The target is the Surface antigen domain-containing protein from Hyphomicrobiales.

Target sequence: MEEMVDRSIVTNSIAPAKPATPAEAPDQTSDRNMVRNAVSAADLHAAAEQPTAWANTDTGATGVITAIKEVRAGDVICRQFQTSRQRFDGVALYNGEACTKGQGEWTLTRFNEGS

Starting binder sequence: SSQMEAILRFLLRVGPDMSEKRLEKVVELMFEQFLPMLLEANPGADPDEIRRRLRRRFREIYREVLRQLRQQ

Predicted starting complex, target first:
């Protein structure tokens, strides 16, 4: 399967490509934490004008947060977002949500691969 | 279909009002994250030529995706 960018733009890439294993789960947990931190720290005014990139040097994954919307449900503030997650073996797209009951501590309540 | 097409279809499905300009910026940011590796692997490659080809590819795919979505 082709990498994120087609071959007419870039040289050939090698897909190492082992799907879902125990090793992948720790990398995904680390990437989820990176994304949660980027979403919680985002400036919504700036994010409305420019997409935000993130990078996880521990796993080598990168991505682009393409949209963030803040909603309120009672005392809970949530940020719903979409992000790419770009790895050596390909690109996946995710829908997610991070919430807090006040200032500070954010919990990732949803992080699902889209299709 | 290409990965760029899959990305654009997803983004337009979840955010159908997203502008072409914003979608292009998303694709550019995703690509820029890999560009240093590509230049190391391809000495002599012109990064401006690569970016120009990316923008042209984006426009072609974006137009095709919009055409297909309007037919639904």
């Amino acid at each position: 399967m082709e990498e994120m960018v087609d071959r007419s733009i870039v040289t050939n890439s090698i897909a190492p490509a082992k799907p879902a294993t125990p090793a992948e789960a720790p990398d995904q947990t680390s990437d989820r934490n990176m994304v949660r931190n980027a979403v919680s720290a985002a400036d919504l005014h700036a994010a409305a004008e420019q997409p935000t990139a993130w990078a996880n040097t521990d796993t080598g994954a990168t991505g682009v947060i393409t949209a963030i919307k803040e909603v309120r449900a009672g005392d809970v503030i949530c940020r719903q977002f979409q992000t790419s997650r770009q790895r050596f073996d390909g690109v996946a797209l995710y829908n997610g949500e991070a919430c807090t009951k006040g200032q500070g501590e954010w919990t990732l309540t949803r992080f699902n691969e889209g299709s | 279909s290409s990965q760029m097409e899959a990305i654009l279809r997803f983004l337009l499905r979840v955010g159908p009002d997203m502008s072409e300009k914003r979608l292009e910026k998303v694709v550019e940011l995703m690509f820029e994250q890999f560009l240093p590796m590509l230049l190391e692997a391809n000495p002599g490659a012109d990064p401006d030529e690569i970016r120009r080809r990316l923008r042209r590819r984006f426009r072609e795919i974006y137009r095709e995706v919009l055409r297909q979505l309007r037919q639904q």

All structures here are computed, and every change in binding reflects how a prediction model rates a mutant's interface, not a measurement.

What does M30→L + Y62→F do to the starting binder? The modelled interaction gets much stronger, and this mutant becomes the incumbent. The start has no reliable placement on the target, but now L30, in helix 2, rests against target V64. F62, in helix 3, makes no lasting target contact. Leucine against valine is a natural hydrophobic match, though the gain cannot be assigned to either edit alone.

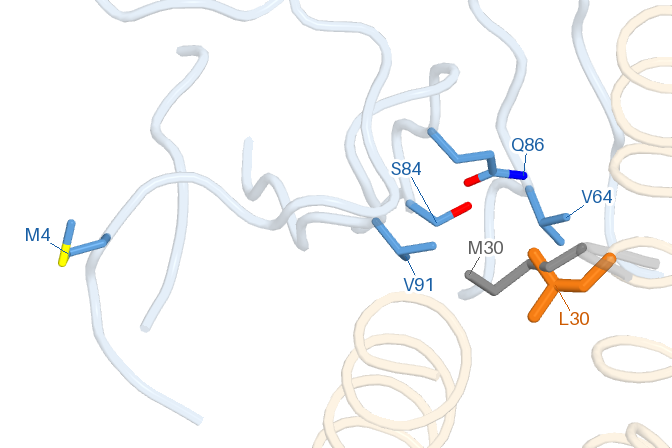
M30→L near target V64, S84, Q86 and V91, with the old side chain gray, the new one orange and target residues blue. In every panel, a dashed line is a polar contact in that particular model; the text follows the consensus of the predictions, so the two can differ.

How does V14→L, in helix 1, compare with the incumbent? It is a far poorer predicted binder. V14 lies against target Q82, whereas leucine meets T66. Binder R13 also loses its contacts with target L93 and S115, and binder F34 leaves target V91. The longer side chain may disturb how the helix sits.

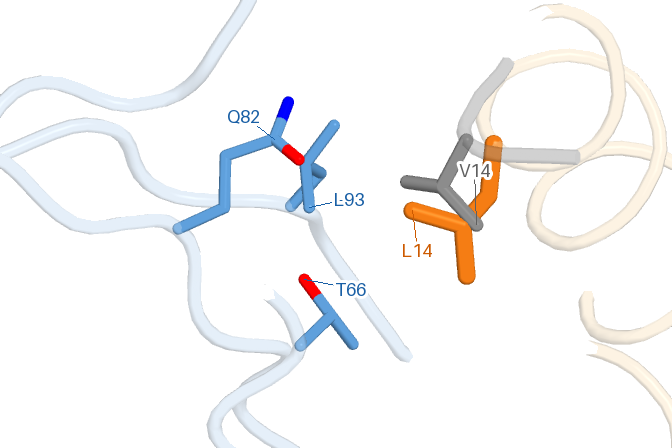
V14→L with target T66, Q82 and L93.

What follows from R22→H + L29→F, both in helix 2? The modelled interface deteriorates sharply, leaving no dependable pose. In the incumbent, R22 hydrogen-bonds to the backbone of target A47, A48 and T66, while L29 nestles against target P51 and V64. Histidine lacks arginine's reach and phenylalanine may crowd the hydrophobic patch, but their effects are not separated.

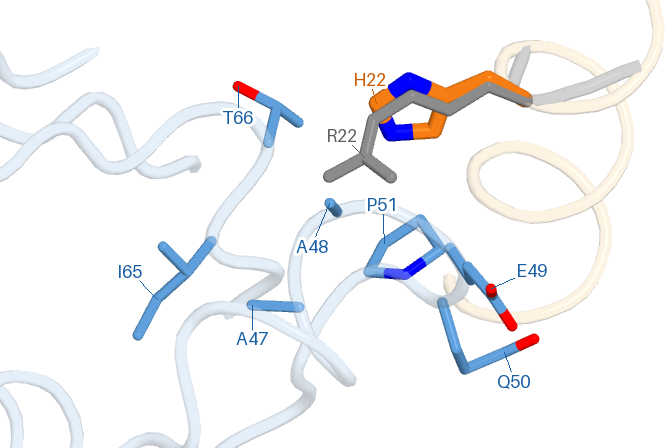
R22→H laid onto the earlier pose, with target A47, A48, P51 and T66.

Next, how does S2→Q + L29→A fare? The pair is computed to be very unfavorable. Near the binder's N-terminus, S2 only grazes target S8, and Q2 finds no steady partner. A29 keeps target V64 but gives up P51, while binder V26 and F34 lose target V64 and V91, respectively. Lost hydrophobic bulk at position 29 is the likelier cause, though it is not tested alone.

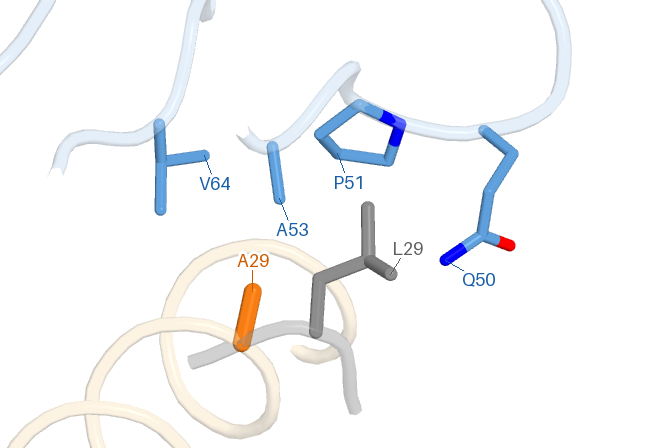
L29→A with target Q50, P51, A53 and V64.

What happens with P16→K, in the loop after helix 1? Predicted binding is essentially unchanged, and the incumbent stays. Neither proline nor lysine holds a contact with the target, which may be why added charge and flexibility matter so little here.

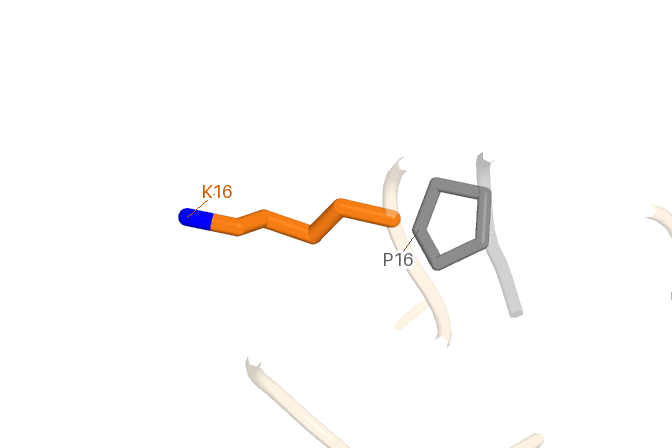
P16→K, with no target residue close enough to be drawn.

What is the effect of F10→R in helix 1? It is predicted to weaken binding greatly. The F10 ring covers target T66, S84 and L93. Arginine keeps L93 and hydrogen-bonds to the backbone of target S115, but the pose shifts. Binder L11 moves onto target S84 and L93, binder R13 loses L93 and S115, and binder V26 loses V64. A flexible, charged chain seems a poor substitute for the broad nonpolar ring.

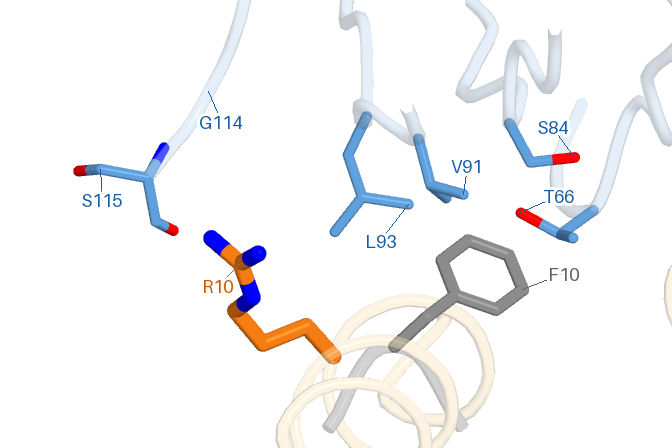
F10→R with target T66, S84, L93 and S115.

Where does R22→A + K25→R leave helix 2? The modelled interaction is about as strong as before, and the edits are not kept. A22 gives up arginine's backbone hydrogen bonds and merely brushes target E49 and P51. R25 stays on P51 without lysine's bond to the E49 backbone. The pose shifts and binder S19 gains a hydrogen bond to target E49, perhaps compensating. R22 is therefore replaceable, at least in this pairing.

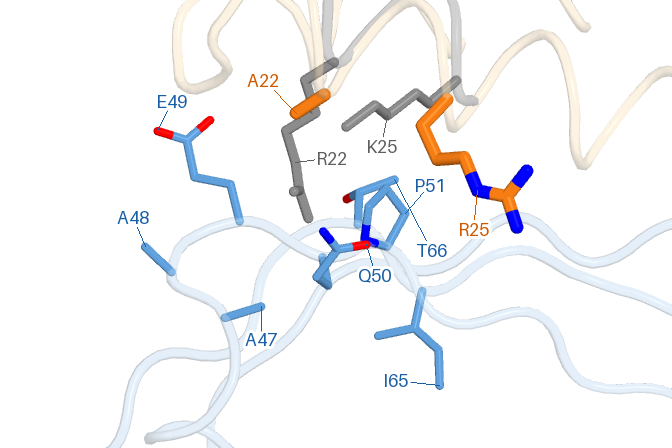
R22→A + K25→R with target A47, A48, E49, P51 and T66.

How does the binder respond to K25→E + Q33→F, also in helix 2? This mutant is a much poorer predicted binder and cannot be placed with confidence. In the incumbent, Q33 lies on target T62 and G63 and hydrogen-bonds to Q86 and the backbone of W54 and G63, bonds a phenyl ring cannot make. E25 would also put a negative charge near target E49. Either edit could be responsible.

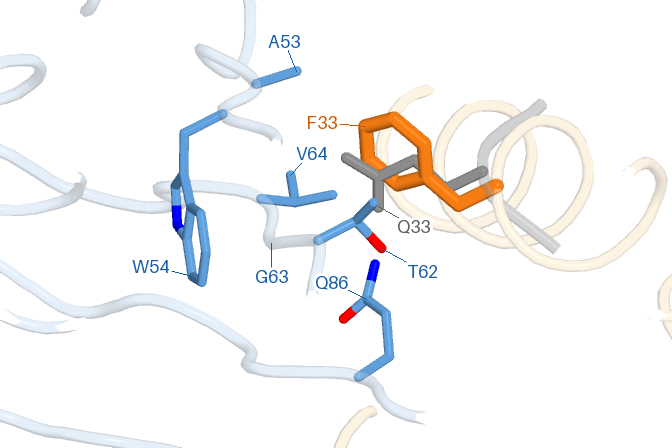
Q33→F with target W54, T62, G63 and Q86.

What comes of V26→K, in the same helix? The modelled interaction gets far weaker, and no convincing pose remains. V26 sits among target P51, V64 and T66, a largely nonpolar setting. Lysine probably fails because it brings a long, charged chain into a site suited to a compact hydrophobe.

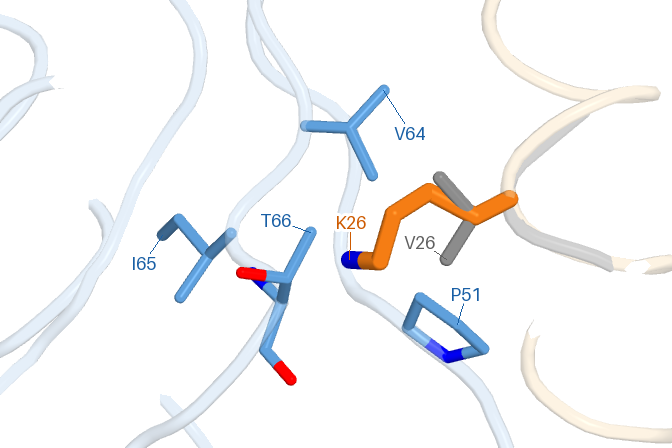
V26→K laid onto the earlier pose, with target P51, V64 and T66.

And K25→E + L30→P? Together they are computed to be highly unfavorable, with no trustworthy pose. Glutamate cannot donate the hydrogen bond that K25 makes to the backbone of target E49. Proline replaces the leucine resting on target V64 and is likely to distort helix 2. Both K25→E mutants carry another potentially disruptive edit, so glutamate's own cost is uncertain.

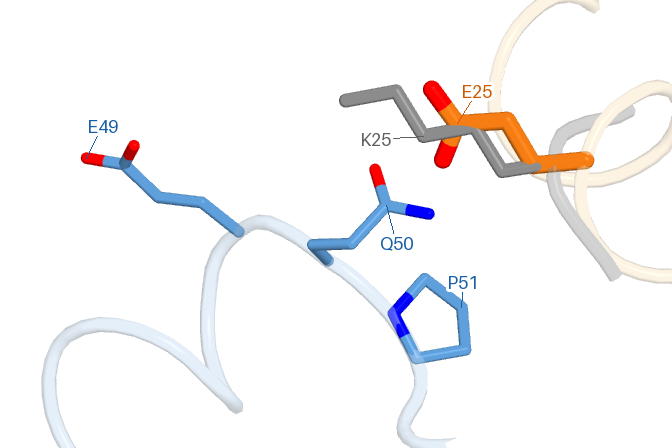
K25→E laid onto the earlier pose, with target E49, Q50 and P51.

What does Q3→H + A6→E do, early in helix 1? The modelled interface improves, and this mutant takes over as the incumbent. H3 retains glutamine's hydrogen bond to the backbone of target F88 and adds packing on G90. Where A6 scarcely reaches target V91, E6 lies against it and hydrogen-bonds to its backbone. Binder M37 loses target R87, but the edits together appear to secure this end of the helix.

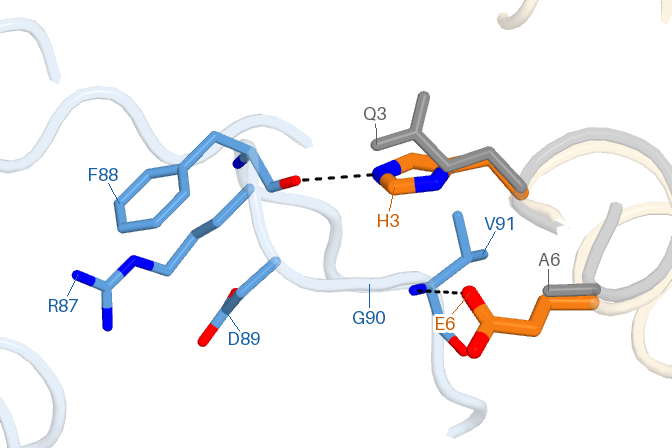
Q3→H + A6→E with target F88, G90 and V91.

What if that glutamate is changed by E6→K? The modelled interaction gets weaker. Lysine bonds to the backbone of target D89 and abandons V91. Binder H3, L29 and F34 also lose contact with target G90, A53 and V91, respectively. Glutamate can accept a hydrogen bond from a backbone NH and lysine cannot, which plausibly explains the preference.

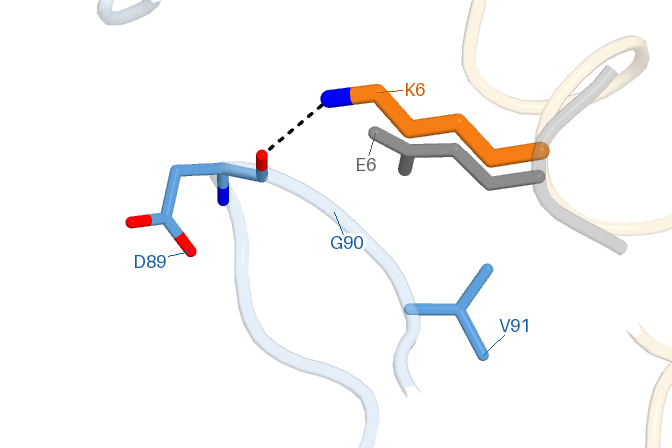
E6→K with target D89, G90 and V91.

How does K25→A, in helix 2, measure up? Predicted binding barely moves, so the incumbent stands. Alanine still touches target P51 but drops the hydrogen bond to the E49 backbone. Elsewhere, binder H3 gains a bond to the backbone of target G90, and binder M37 leaves target T62. Lysine's charge and hydrogen bond appear dispensable.

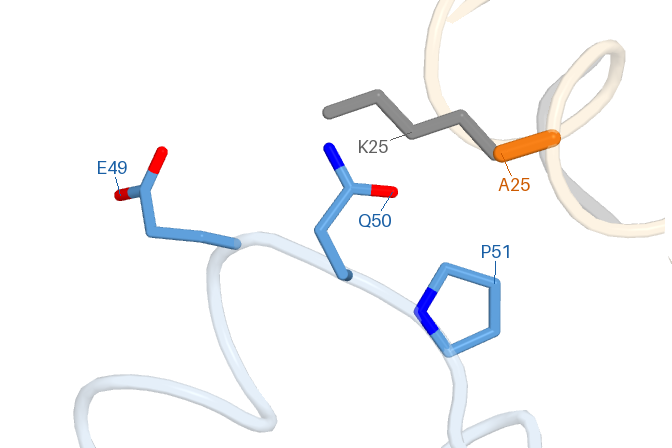
K25→A with target E49, Q50 and P51.

What results from F10→N + V26→I, in helices 1 and 2? The modelled interface deteriorates badly. I26 keeps valine's contacts with target P51, V64 and T66, but N10 only skims L93, where the ring spans target T66, T83, S84 and L93. The pose shifts: binder M37 gains target R87, while binder E6 loses V91 and H3 loses its bond to F88. Given the F10→R result, the missing ring is the main suspect, although I26 is not tested alone.

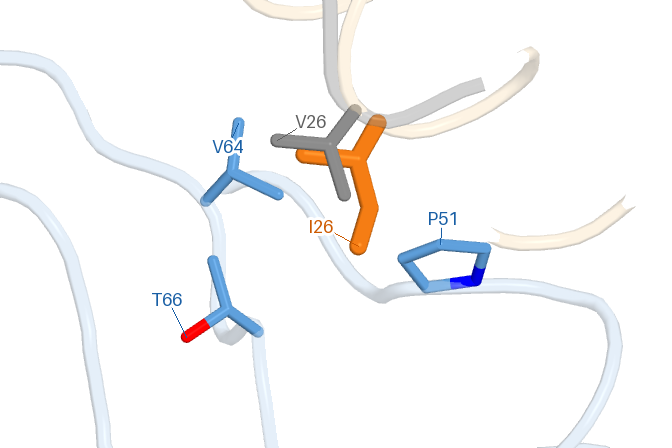
V26→I with target P51, V64 and T66.

Which way does V14→M + M37→L go? It is predicted to weaken binding substantially. In helix 1, M14 presses on target Q82 and L93, which valine now only grazes, and binder H3 gains a bond to the backbone of target G90. In helix 2, however, L37 loses methionine's hold on target T62 and Q86. That loss may matter, as may extra bulk at position 14, echoing V14→L.

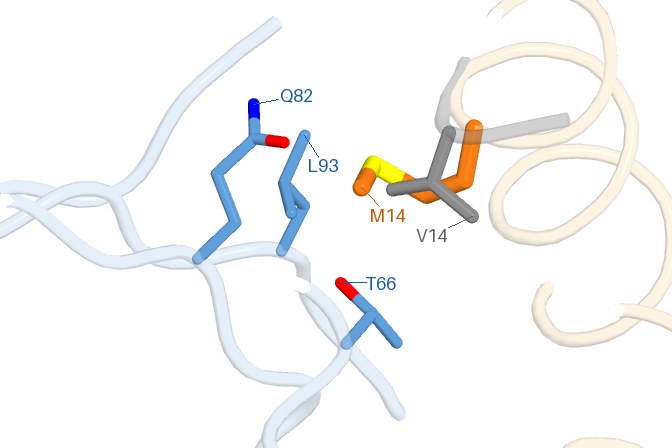
V14→M with target T66, Q82 and L93.

What does F34→S, in helix 2, bring? It is a better predicted binder and becomes the incumbent. F34 lies against target Q86 and V91, whereas serine hydrogen-bonds to Q86. Binder H3 now packs on and bonds to Q86 too, giving up the F88 backbone. Binder Q33 loses its bond to Q86, and binder M37 leaves target T62. Removing the ring may make room for polar partners that better suit the target's glutamine.

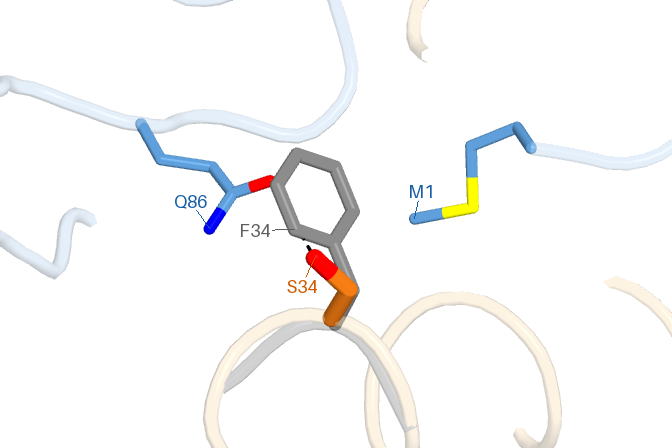
F34→S with target M1 and Q86, the old binder laid onto the new pose.

How does R13→E + R53→M compare? The modelled interaction holds about level, and the incumbent remains. In helix 1, R13 rests on target L93 and hydrogen-bonds to the backbone of S115. E13 touches both and also bonds to S115, so the sign of the charge seems unimportant. Position 53, in helix 3, has no steady target partner with either residue.

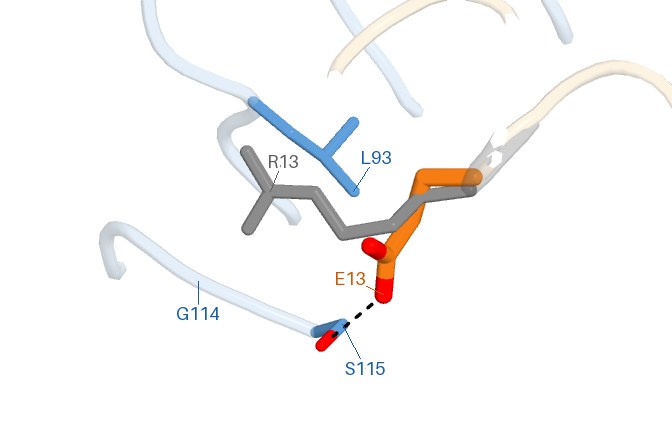
R13→E with target L93, G114 and S115.

What about R13→K + I50→E? The pair is computed to be roughly neutral and is not carried forward. K13 lies against target L93 and S115 without a hydrogen bond, suggesting that arginine's bond is optional. In helix 3, neither I50 nor E50 engages the target consistently.

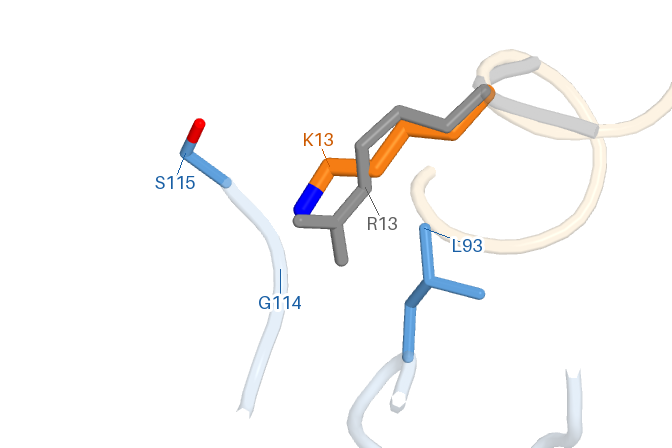
R13→K with target L93, G114 and S115.

The best design overall carries Q3→H + A6→E + M30→L + F34→S + Y62→F. It has a confidently modelled interface and is a far better predicted binder than the start.

Final binder sequence: SSHMEEILRFLLRVGPDMSEKRLEKVVELLFEQSLPMLLEANPGADPDEIRRRLRRRFREIFREVLRQLRQQ

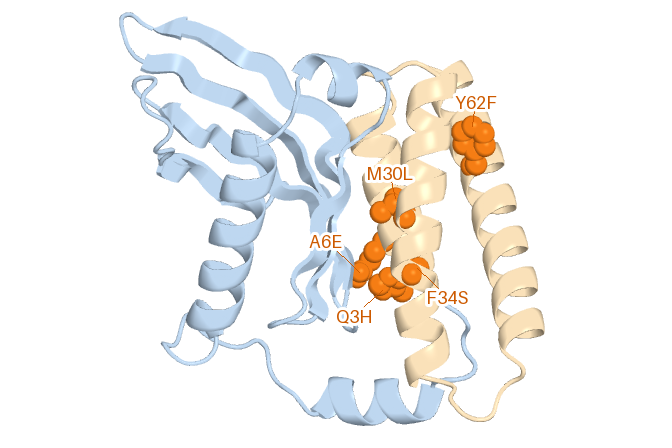
The whole final complex, with the target pale blue, the binder pale orange and the side chains that differ from the start as orange spheres.

The predictions favor a binder that lays two helices over the target's strands and neighboring loops, with a hydrophobic center. The aromatic F10 covers target T66, T83, S84 and L93, while aliphatic V26, L29 and L30 fill the patch formed by target P51 and V64. At the edges, the preference is for hydrogen bonding: binder E6 to the backbone of target V91, binder H3 and a small S34 to target Q86, and binder Q33 to the backbone of target W54 and G63. Binder M37 adds packing on target Q86 and R87. Support for H3, L29, L30, Q33 and M37 comes from paired edits and is less certain.

Binder positions 13, 16, 50 and 53 tolerate the changes tried, as do 22 and 25 in some combinations. The predictions disfavor polar or charged replacements for F10, lysine at 6 or 26, and larger residues at 14. More tentatively, they argue against glutamate at 25, resizing L29, proline at 30, phenylalanine at 33 and leucine at 37.